The target is a transposase IS200-like domain-containing protein from Pseudomonadota.

Target sequence: MPRRPRLELPGFPLHITQRGVNRGAVFLDGADHSRYRALLVDALKTRDIALHAYALMTNHVHLLLTPPAPGTLSPAMRVLGQRYVPAFNRKHRRTDTLWEGGFKSCIVDLERYLLRVHRYIELNPVRAAMTTAAEDDQWSSARFSLGITADPTLSPHPAYLALGADPAGRAAYYRQWLNQGVTGE

Starting minibinder: MSEEELKKLDFDELYLTALQAAQKGNIELFVIAKDIMEEMLDEDDKQNRDLKNDIKEMYEEMKEEQKKR

The two are predicted to dock like this:
Amino acid sequence: MPRRPRLELPGFPLHITQRGVNRGAVFLDGADHSRYRALLVDALKTRDIALHAYALMTNHVHLLLTPPAPGTLSPAMRVLGQRYVPAFNRKHRRTDTLWEGGFKSCIVDLERYLLRVHRYIELNPVRAAMTTAAEDDQWSSARFSLGITADPTLSPHPAYLALGADPAGRAAYYRQWLNQGVTGE
Amino acid sequence: MSEEELKKLDFDELYLTALQAAQKGNIELFVIAKDIMEEMLDEDDKQNRDLKNDIKEMYEEMKEEQKKR
């Protein structure tokens, strides 16, 4: 039976990391962050890759995403690099490689770990001492997940959507999830 | 992967290693990665306590899955 044009995502979620050479910064100001995020969205949407969560750290990125098929992610990341790296280098007067090799990936093939990875990614700015609360970082998906702002770059994962019937309920549950281990013991 | 090799990884790489080990039921690799990560986390920070609890919960789930076998 031929597949109809519905967005069903049959692939496994992947946790993606990519780091700057010598732990060097890959974002030096908010304009760099904005450019990367815009290029990321373009690269992923062109190939129907669903982005579930992200954190754009100073010297590396974390992405949680689901490609629709094998072989779709690498071209998307290549196009992203081909557009971002020259712009970064020109703006900041660099001539060298920005990324330390290609991206690294880990399959999240047990759905019970999906929300743990989602939380891990969005708590990275706090663990790195960039902020004191996850929602204080504007360059991660945490503000969306906590119901503070819309984020049209995201396609929320079914595990997140299952937290509640509406956005406010999902955000309230997710906030408790971020705080688990301190409250309600 | 040896403990000496794991000690060269940064925290994010250790977390991914532990996540893969948990999903495959490799409790020996998970425990090595967990112990190294726990040494890296300062308990005075609430978020670090939450992350330690998350790692501990994955460990307990792995032990329960092994008992069902």
């Amino acid at each position: 039976m031929p597949r109809r044009p519905r967005l069903e995502l049959p692939g496994f979620p992947l946790h993606i990391t990519q780091r700057g050479v010598n732990r060097g910064a890959v974002f030096l100001d908010g304009a760099d962050h904005s450019r990367y995020r815009a290029l990321l969205v373009d690269a992923l949407k062109t190939r129907d890759i669903a982005l579930h969560a992200y954190a754009l750290m100073t010297n590396h990125v974390h992405l949680l995403l689901t490609p629709p098929a094998p072989g779709t992610l690498s071209p998307a990341m290549r196009v992203l690099g081909q557009r971002y790296v020259p712009a970064f280098n020109r703006k900041h007067r660099r001539t060298d490689t920005l990324w330390e090799g290609g991206f690294k990936s880990c399959i999240v093939d047990l759905e019970r770990y999906l929300l743990r990875v989602h939380r891990y990614i969005e708590l990275n700015p706090v663990r790195a001492a960039m902020t004191t609360a996850a929602e204080d970082d504007q360059w991660s998906s945490a503000r969306f997940s906590l119901g503070i702002t819309a984020d049209p770059t995201l396609s929320p994962h079914p595990a997140y959507l299952a937290l509640g019937a509406d956005p406010a309920g999902r955000a309230a549950y997710y906030r408790q999830w971020l705080n688990q281990g301190v409250t309600g013991e | 992967m040896s403990e000496e090799e794991l000690k060269k990884l940064d925290f994010d790489e250790l977390y991914l290693t532990a996540l893969q080990a948990a999903q495959k039921g490799n409790i020996e690799l998970f425990v090595i990665a967990k112990d190294i990560m726990e040494e890296m986390l300062d308990e005075d920070d609430k978020q670090n306590r939450d992350l330690k609890n998350d790692i501990k919960e994955m460990y307990e789930e792995m032990k329960e899955e092994q008992k069902k076998r």

Every structure and binding effect described here is computed rather than measured.

In the Y15->P mutant, the predicted bond with the target is far weaker than in the parent, which for now is the starting design. Y15 sits in the binder's second helix and rests against the target's Y120. With proline there, the binder cannot be placed on the target with any certainty. Proline lacks the backbone hydrogen that a helix uses to hold itself together, so the mutation probably disturbs the helix as well as removing an aromatic contact. Y15 stays.

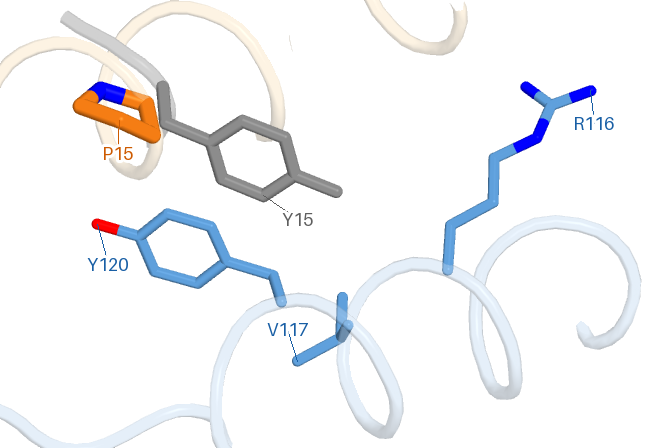
Y15->P beside target R116, V117 and Y120, with the old side chain in gray, the new one in orange and the target's residues in blue. Dashes in these pictures mark polar contacts in a single prediction; the text goes by what most predictions agree on, which may be fewer bonds.

Grafting E13->D onto the parent improves its modelled grip on the target. Glutamate at this helix 2 position forms a salt bridge with target K104. Aspartate, one carbon shorter, keeps the bridge and also nestles against the lysine, which may mean a snugger charge pair. Elsewhere, binder D50 picks up a contact with target V182, while binder Q20 loses one with target C106. This mutant becomes the parent.

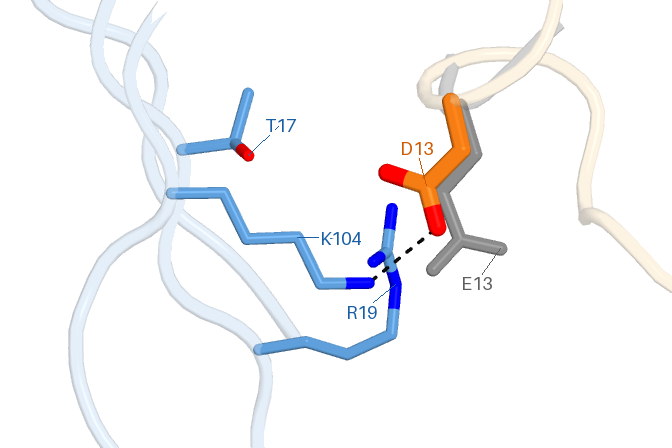
E13->D, shown with target T17, R19 and K104.

Binding after D50->E is predicted to be reduced. In the binder's fourth helix, D50 touches target V182 and hydrogen bonds to its backbone. Glutamate keeps the touch but loses the hydrogen bond. The charge is the same, so the likely problem is that the longer side chain carries its acid group out of position. The parent keeps D50.

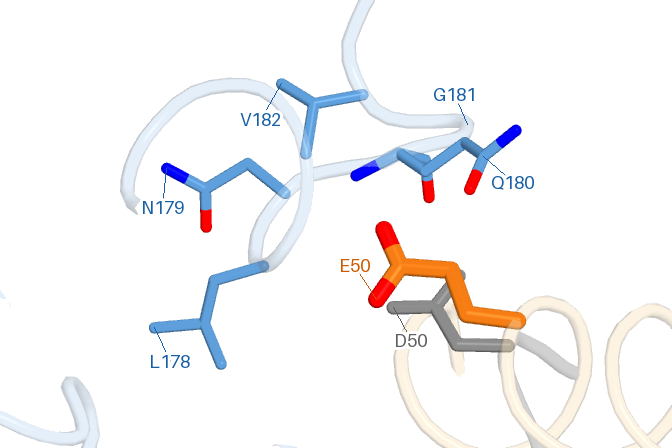
D50->E alongside the target stretch from L178 to V182.

The Y15->L mutant has a much weaker computed hold on the target than the parent does. Leucine still reaches target Y120, but it replaces a broad, flat ring with a smaller branched group, and binder D54 loses its salt bridge to target R116. Being hydrophobic is apparently not enough at this position, and the mutation is dropped.

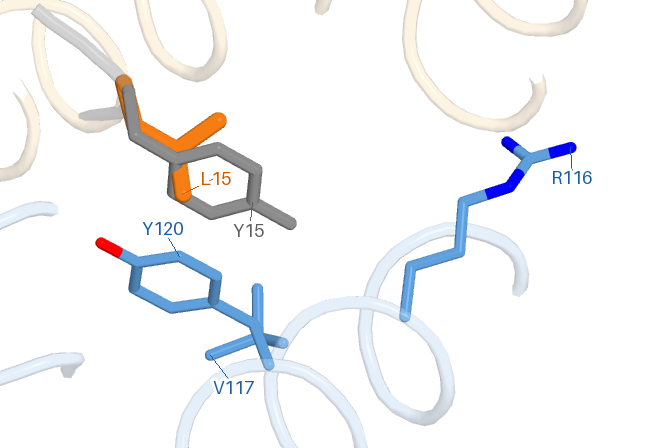
Y15->L near target R116, V117 and Y120.

Putting L19->E into the parent greatly loosens its predicted grip. From helix 2, L19 lies on a largely nonpolar patch made of target C106, Y113 and V117. Glutamate keeps C106 and finds a hydrogen bond to target H15, but gives up Y113 and V117. The new bond probably cannot repay the lost packing and the cost of pulling a charge out of water. The parent is unchanged.

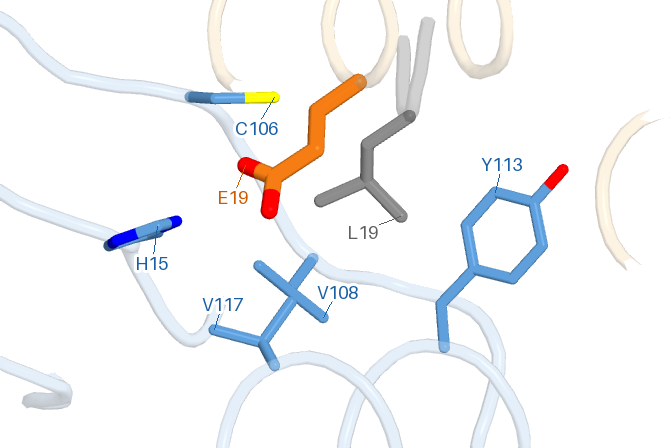
L19->E among target H15, C106, V108, Y113 and V117.

After L19->I, computed binding improves. Isoleucine is as hydrophobic as leucine but branches closer to the backbone. It holds on to target Y113 and V117 and lets go of C106, which binder Q20 now touches again. Binder Q23 also loses contacts with the target's V108 and the backbone of L110, so the contacts alone don't explain the gain, though a better shape match is plausible. I19 is carried forward with D13.

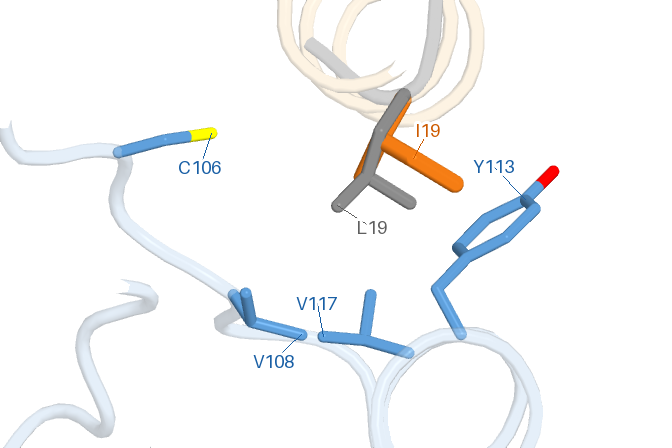
L19->I with target C106, V108, Y113 and V117.

In the N53->R mutant, the bond with the target is expected to be stronger than in the parent. N53, in helix 4, has no lasting contact with the target, and the longer arginine only grazes target Q180. On helix 2, binder Q23 regains its contact with target V108 and its hydrogen bond to the backbone of L110. How the arginine would bring that about is unclear. R53 joins the parent.

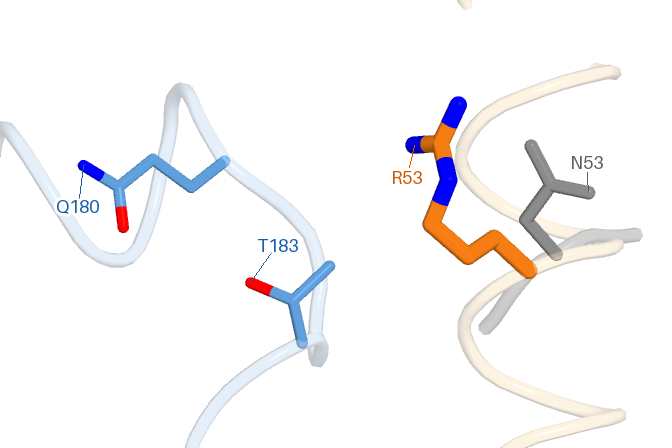
N53->R next to target Q180 and T183.

Introducing D12->S sharply weakens the parent's modelled hold. In helix 2, D12 lies against target H62 and Y120 and hydrogen bonds to both. Serine keeps only the bond to H62, and farther away binder Q23 loses touch with target L110. Binder D13 gains a salt bridge with target R19, but the small serine leaves target Y120 unengaged at this position, which may be the larger effect. D12 stays.

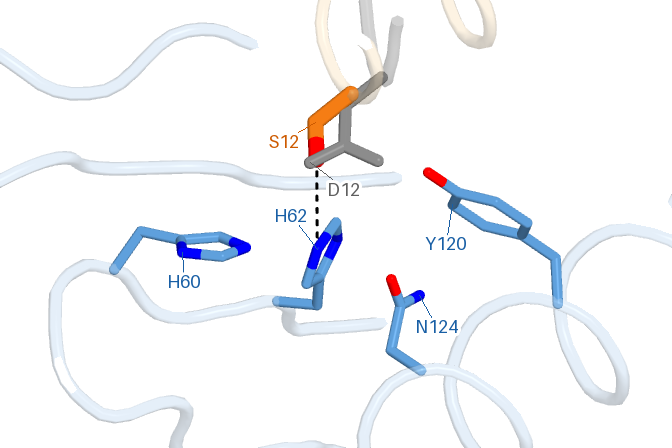
D12->S beside target H60, H62, Y120 and N124.

Binding after D54->E is predicted to improve. D54, in helix 4, already forms salt bridges with target R116 and R119. Glutamate keeps both, and its extra carbon lets it lie along R116 too. Binder Y15 gains a hydrogen bond to the backbone of that same arginine, and binder D50 now meets target Q180, bonding to it through its own backbone. The added reach seems to settle this whole region, and E54 is kept.

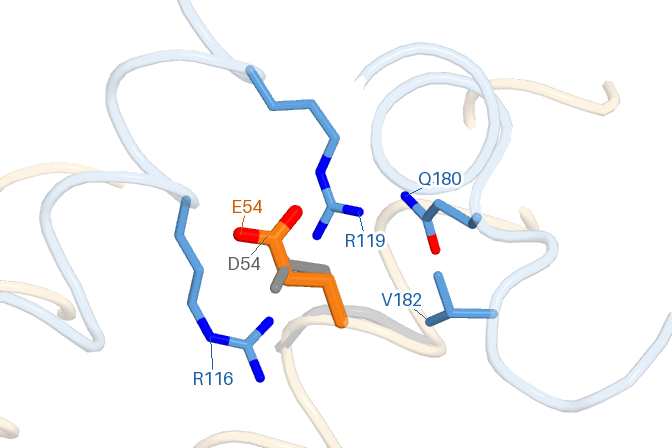
D54->E with target R116, R119, Q180 and V182.

The Q47->N mutant makes a weaker predicted bond with the target than the parent. Q47, in helix 4, leans on target V126 and R127. Asparagine has the same amide on a shorter stem, and it stays on R127 while trading its packing against V126 for a hydrogen bond to that residue's backbone. Binder D50 also loses its contacts with target Q180. The trade appears to be a poor one, so Q47 remains.

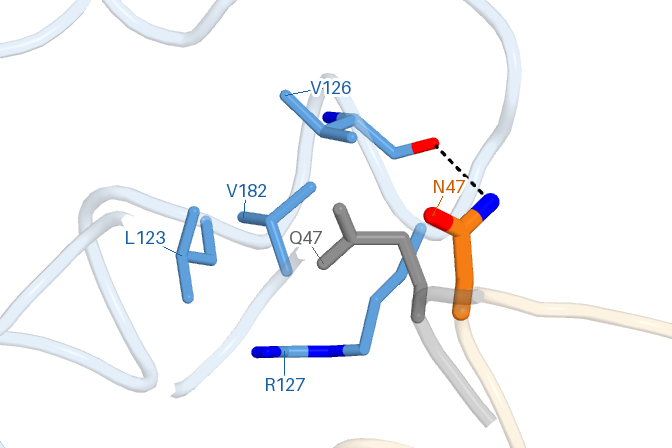
Q47->N near target L123, V126, R127 and V182.

Grafting L16->S onto the parent leaves its computed grip about the same. L16, in helix 2, touches target H15 and C106, whereas serine reaches only C106. Binder D12 also stops resting against target Y120, though their hydrogen bond survives. That so much smaller a side chain is tolerated suggests that leucine's bulk contributes little here. With nothing gained, the parent keeps L16.

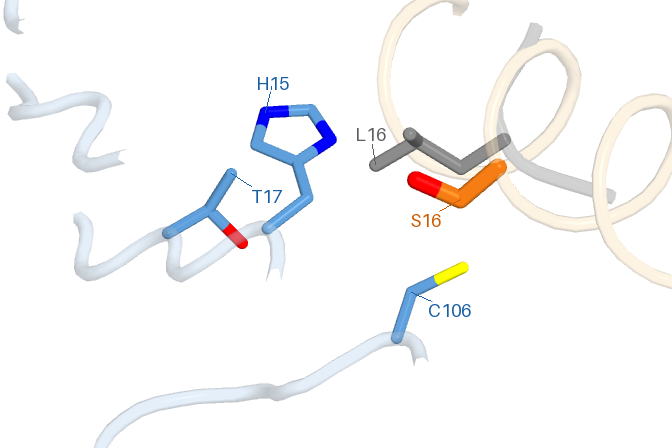
L16->S beside target H15, T17 and C106.

After R53->Y, predicted binding is essentially unchanged. In the current parent, the arginine just brushes target Q180 and E185. Tyrosine settles onto target G181 and V182, and binder R49 gains a salt bridge with target E185. These additions bring no clear benefit, perhaps because they involve the tail of the target chain, which may be mobile. R53 is retained.

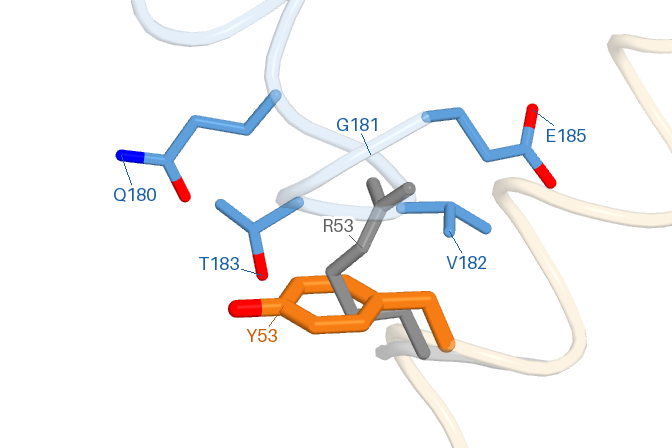
R53->Y alongside target Q180, G181, V182, T183 and E185.

In the D12->T mutant, the modelled bond with the target is about as strong as in the parent. D12 now hydrogen bonds to target H60, H62 and Y120. Threonine loses both histidine bonds but still fits against H62 and Y120 and still bonds to Y120. Serine, by comparison, lost Y120 altogether, so engaging that tyrosine seems to matter more than carrying a negative charge. The parent keeps D12.

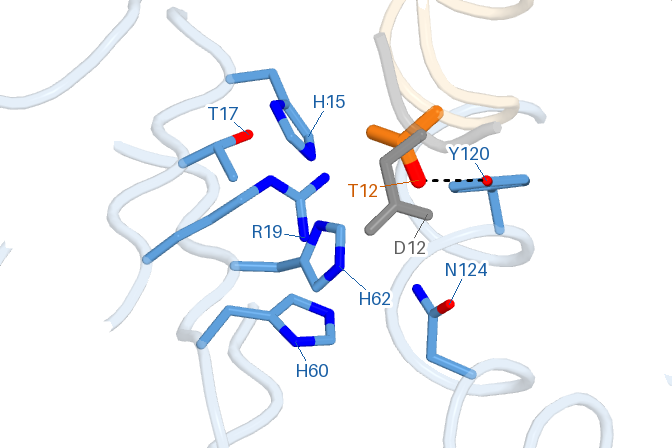
D12->T amid target residues including H60, H62, Y120 and N124.

Adding I19->Y to the parent loosens its predicted grip by a wide margin. Tyrosine keeps the contacts with target Y113 and V117 and even adds V108, but other binder residues pay for it. Y15 loses its hydrogen bond to target R116, E54 loses its salt bridge to the same arginine, and M58 comes off target Y113. The ring is probably too large and props the two surfaces apart. I19 stays.

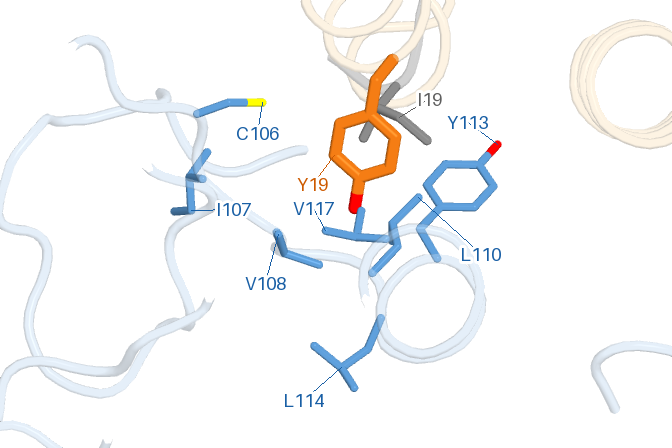
I19->Y among target residues including C106, V108, Y113 and V117.

Binding after E54->Q is computed to be reduced. Glutamine is nearly the same size as glutamate but neutral, so the salt bridges to target R116 and R119 disappear, leaving only a contact with R119. The hydrogen bonds that binder Y15 and D50 gained when E54 arrived go too. This suggests that the position needs charge as well as length, and E54 remains.

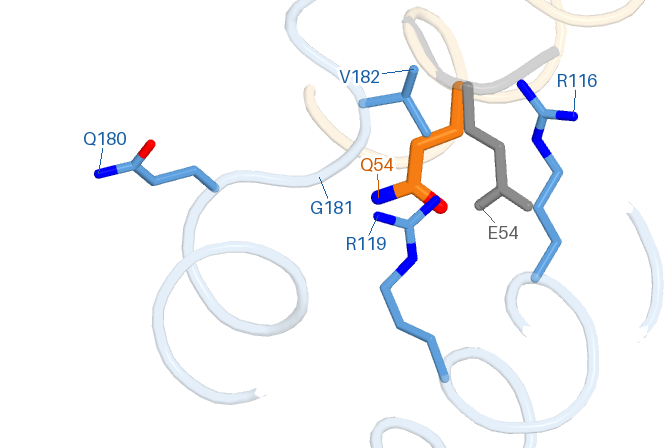
E54->Q with target R116, R119, Q180, G181 and V182.

For the D12->Y mutant, the expected bond with the target is far weaker than for the parent. Tyrosine spreads across target T17, R19, H60, H62 and Y120 and hydrogen bonds to R19. However, it makes none of aspartate's hydrogen bonds to H60, H62 and Y120, and binder Y15 and E54 lose their polar links to target R116. As with serine, the bond to Y120 is missing, and here crowding probably adds to the damage. The mutation is discarded.

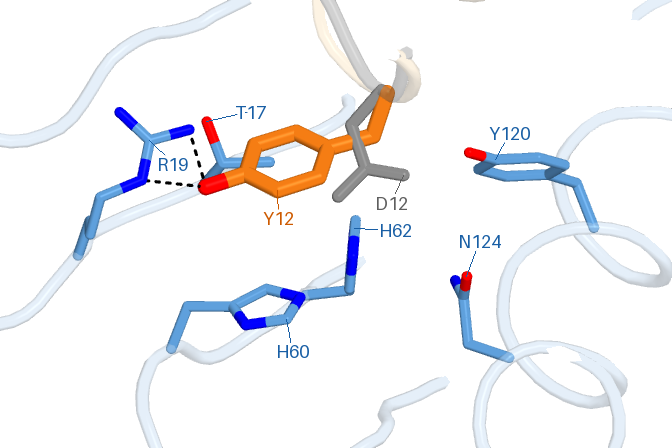
D12->Y beside target T17, R19, H60, H62, Y120 and N124.

Swapping I19->W into the parent drastically weakens its modelled grip. Where isoleucine fits against target Y113 and V117, tryptophan yields no reliable arrangement of the complex, so there are no new contacts to interpret. Together with the tyrosine mutant, it points to a site with too little room for a large ring. The parent keeps I19.

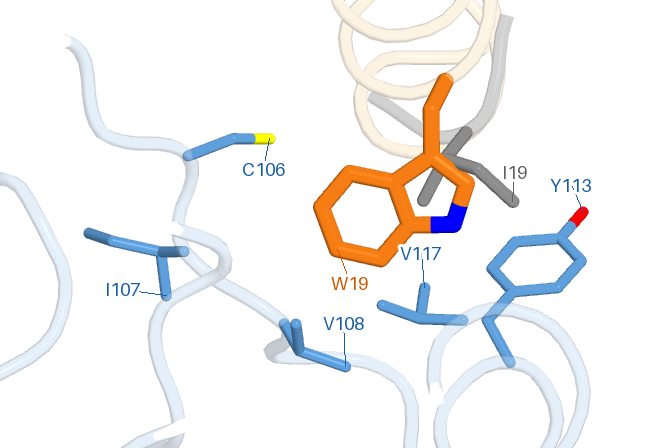
I19->W near target C106, I107, V108, Y113 and V117.

After E57->Q, binding is predicted to stay about level. E57, in helix 4, forms a salt bridge with target R116, which glutamine only skims. Removing this charge is tolerated, unlike the same change at position 54, possibly because binder E54 and E61 still pair with that arginine. The mutation is not carried forward.

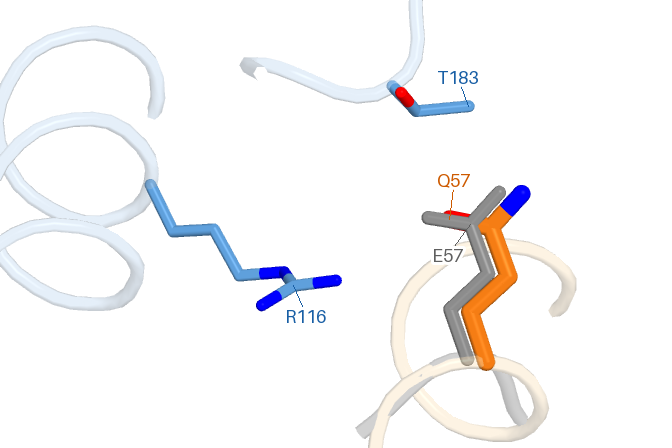
E57->Q next to target R116 and T183.

The best design overall carries E13->D, L19->I, N53->R and D54->E. It is predicted to bind far better than the starting design, and its interface is modelled with confidence.

Final sequence: MSEEELKKLDFDDLYLTAIQAAQKGNIELFVIAKDIMEEMLDEDDKQNRDLKREIKEMYEEMKEEQKKR

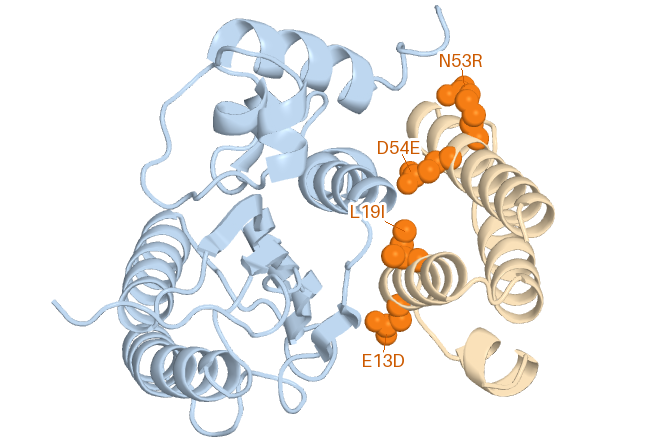
The whole final complex, with the target in pale blue, the binder in pale orange and the side chains that differ from the start as orange spheres.

The predictions favor a binder that meets this target with two helices and closely sized side chains. On helix 2, position 19 wants a medium-sized hydrophobic residue against target Y113 and V117, with isoleucine the best of those tried. Position 15 favors tyrosine against target Y120. Position 12 wants a compact polar residue that can hydrogen bond to that same target tyrosine, and either aspartate or threonine serves. At position 13, aspartate suits target K104 better than glutamate does.

On helix 4, the predictions favor glutamate at position 54, with both the reach and the charge for target R116 and R119. They prefer glutamine to asparagine at 47 and aspartate to glutamate at 50. Arginine beats asparagine at 53, for no obvious reason, and tyrosine does about as well. Positions 16 and 57 look more forgiving, though each has seen only one substitution.

The choices to avoid are proline or leucine at 15, an acid or a large ring at 19, serine or tyrosine at 12, and loss of the charge at 54. Touching more of the target is no guarantee of better predicted binding: tyrosines at 12 and 19 both add contacts of their own, yet both cost the binder links to target R116 and fare far worse.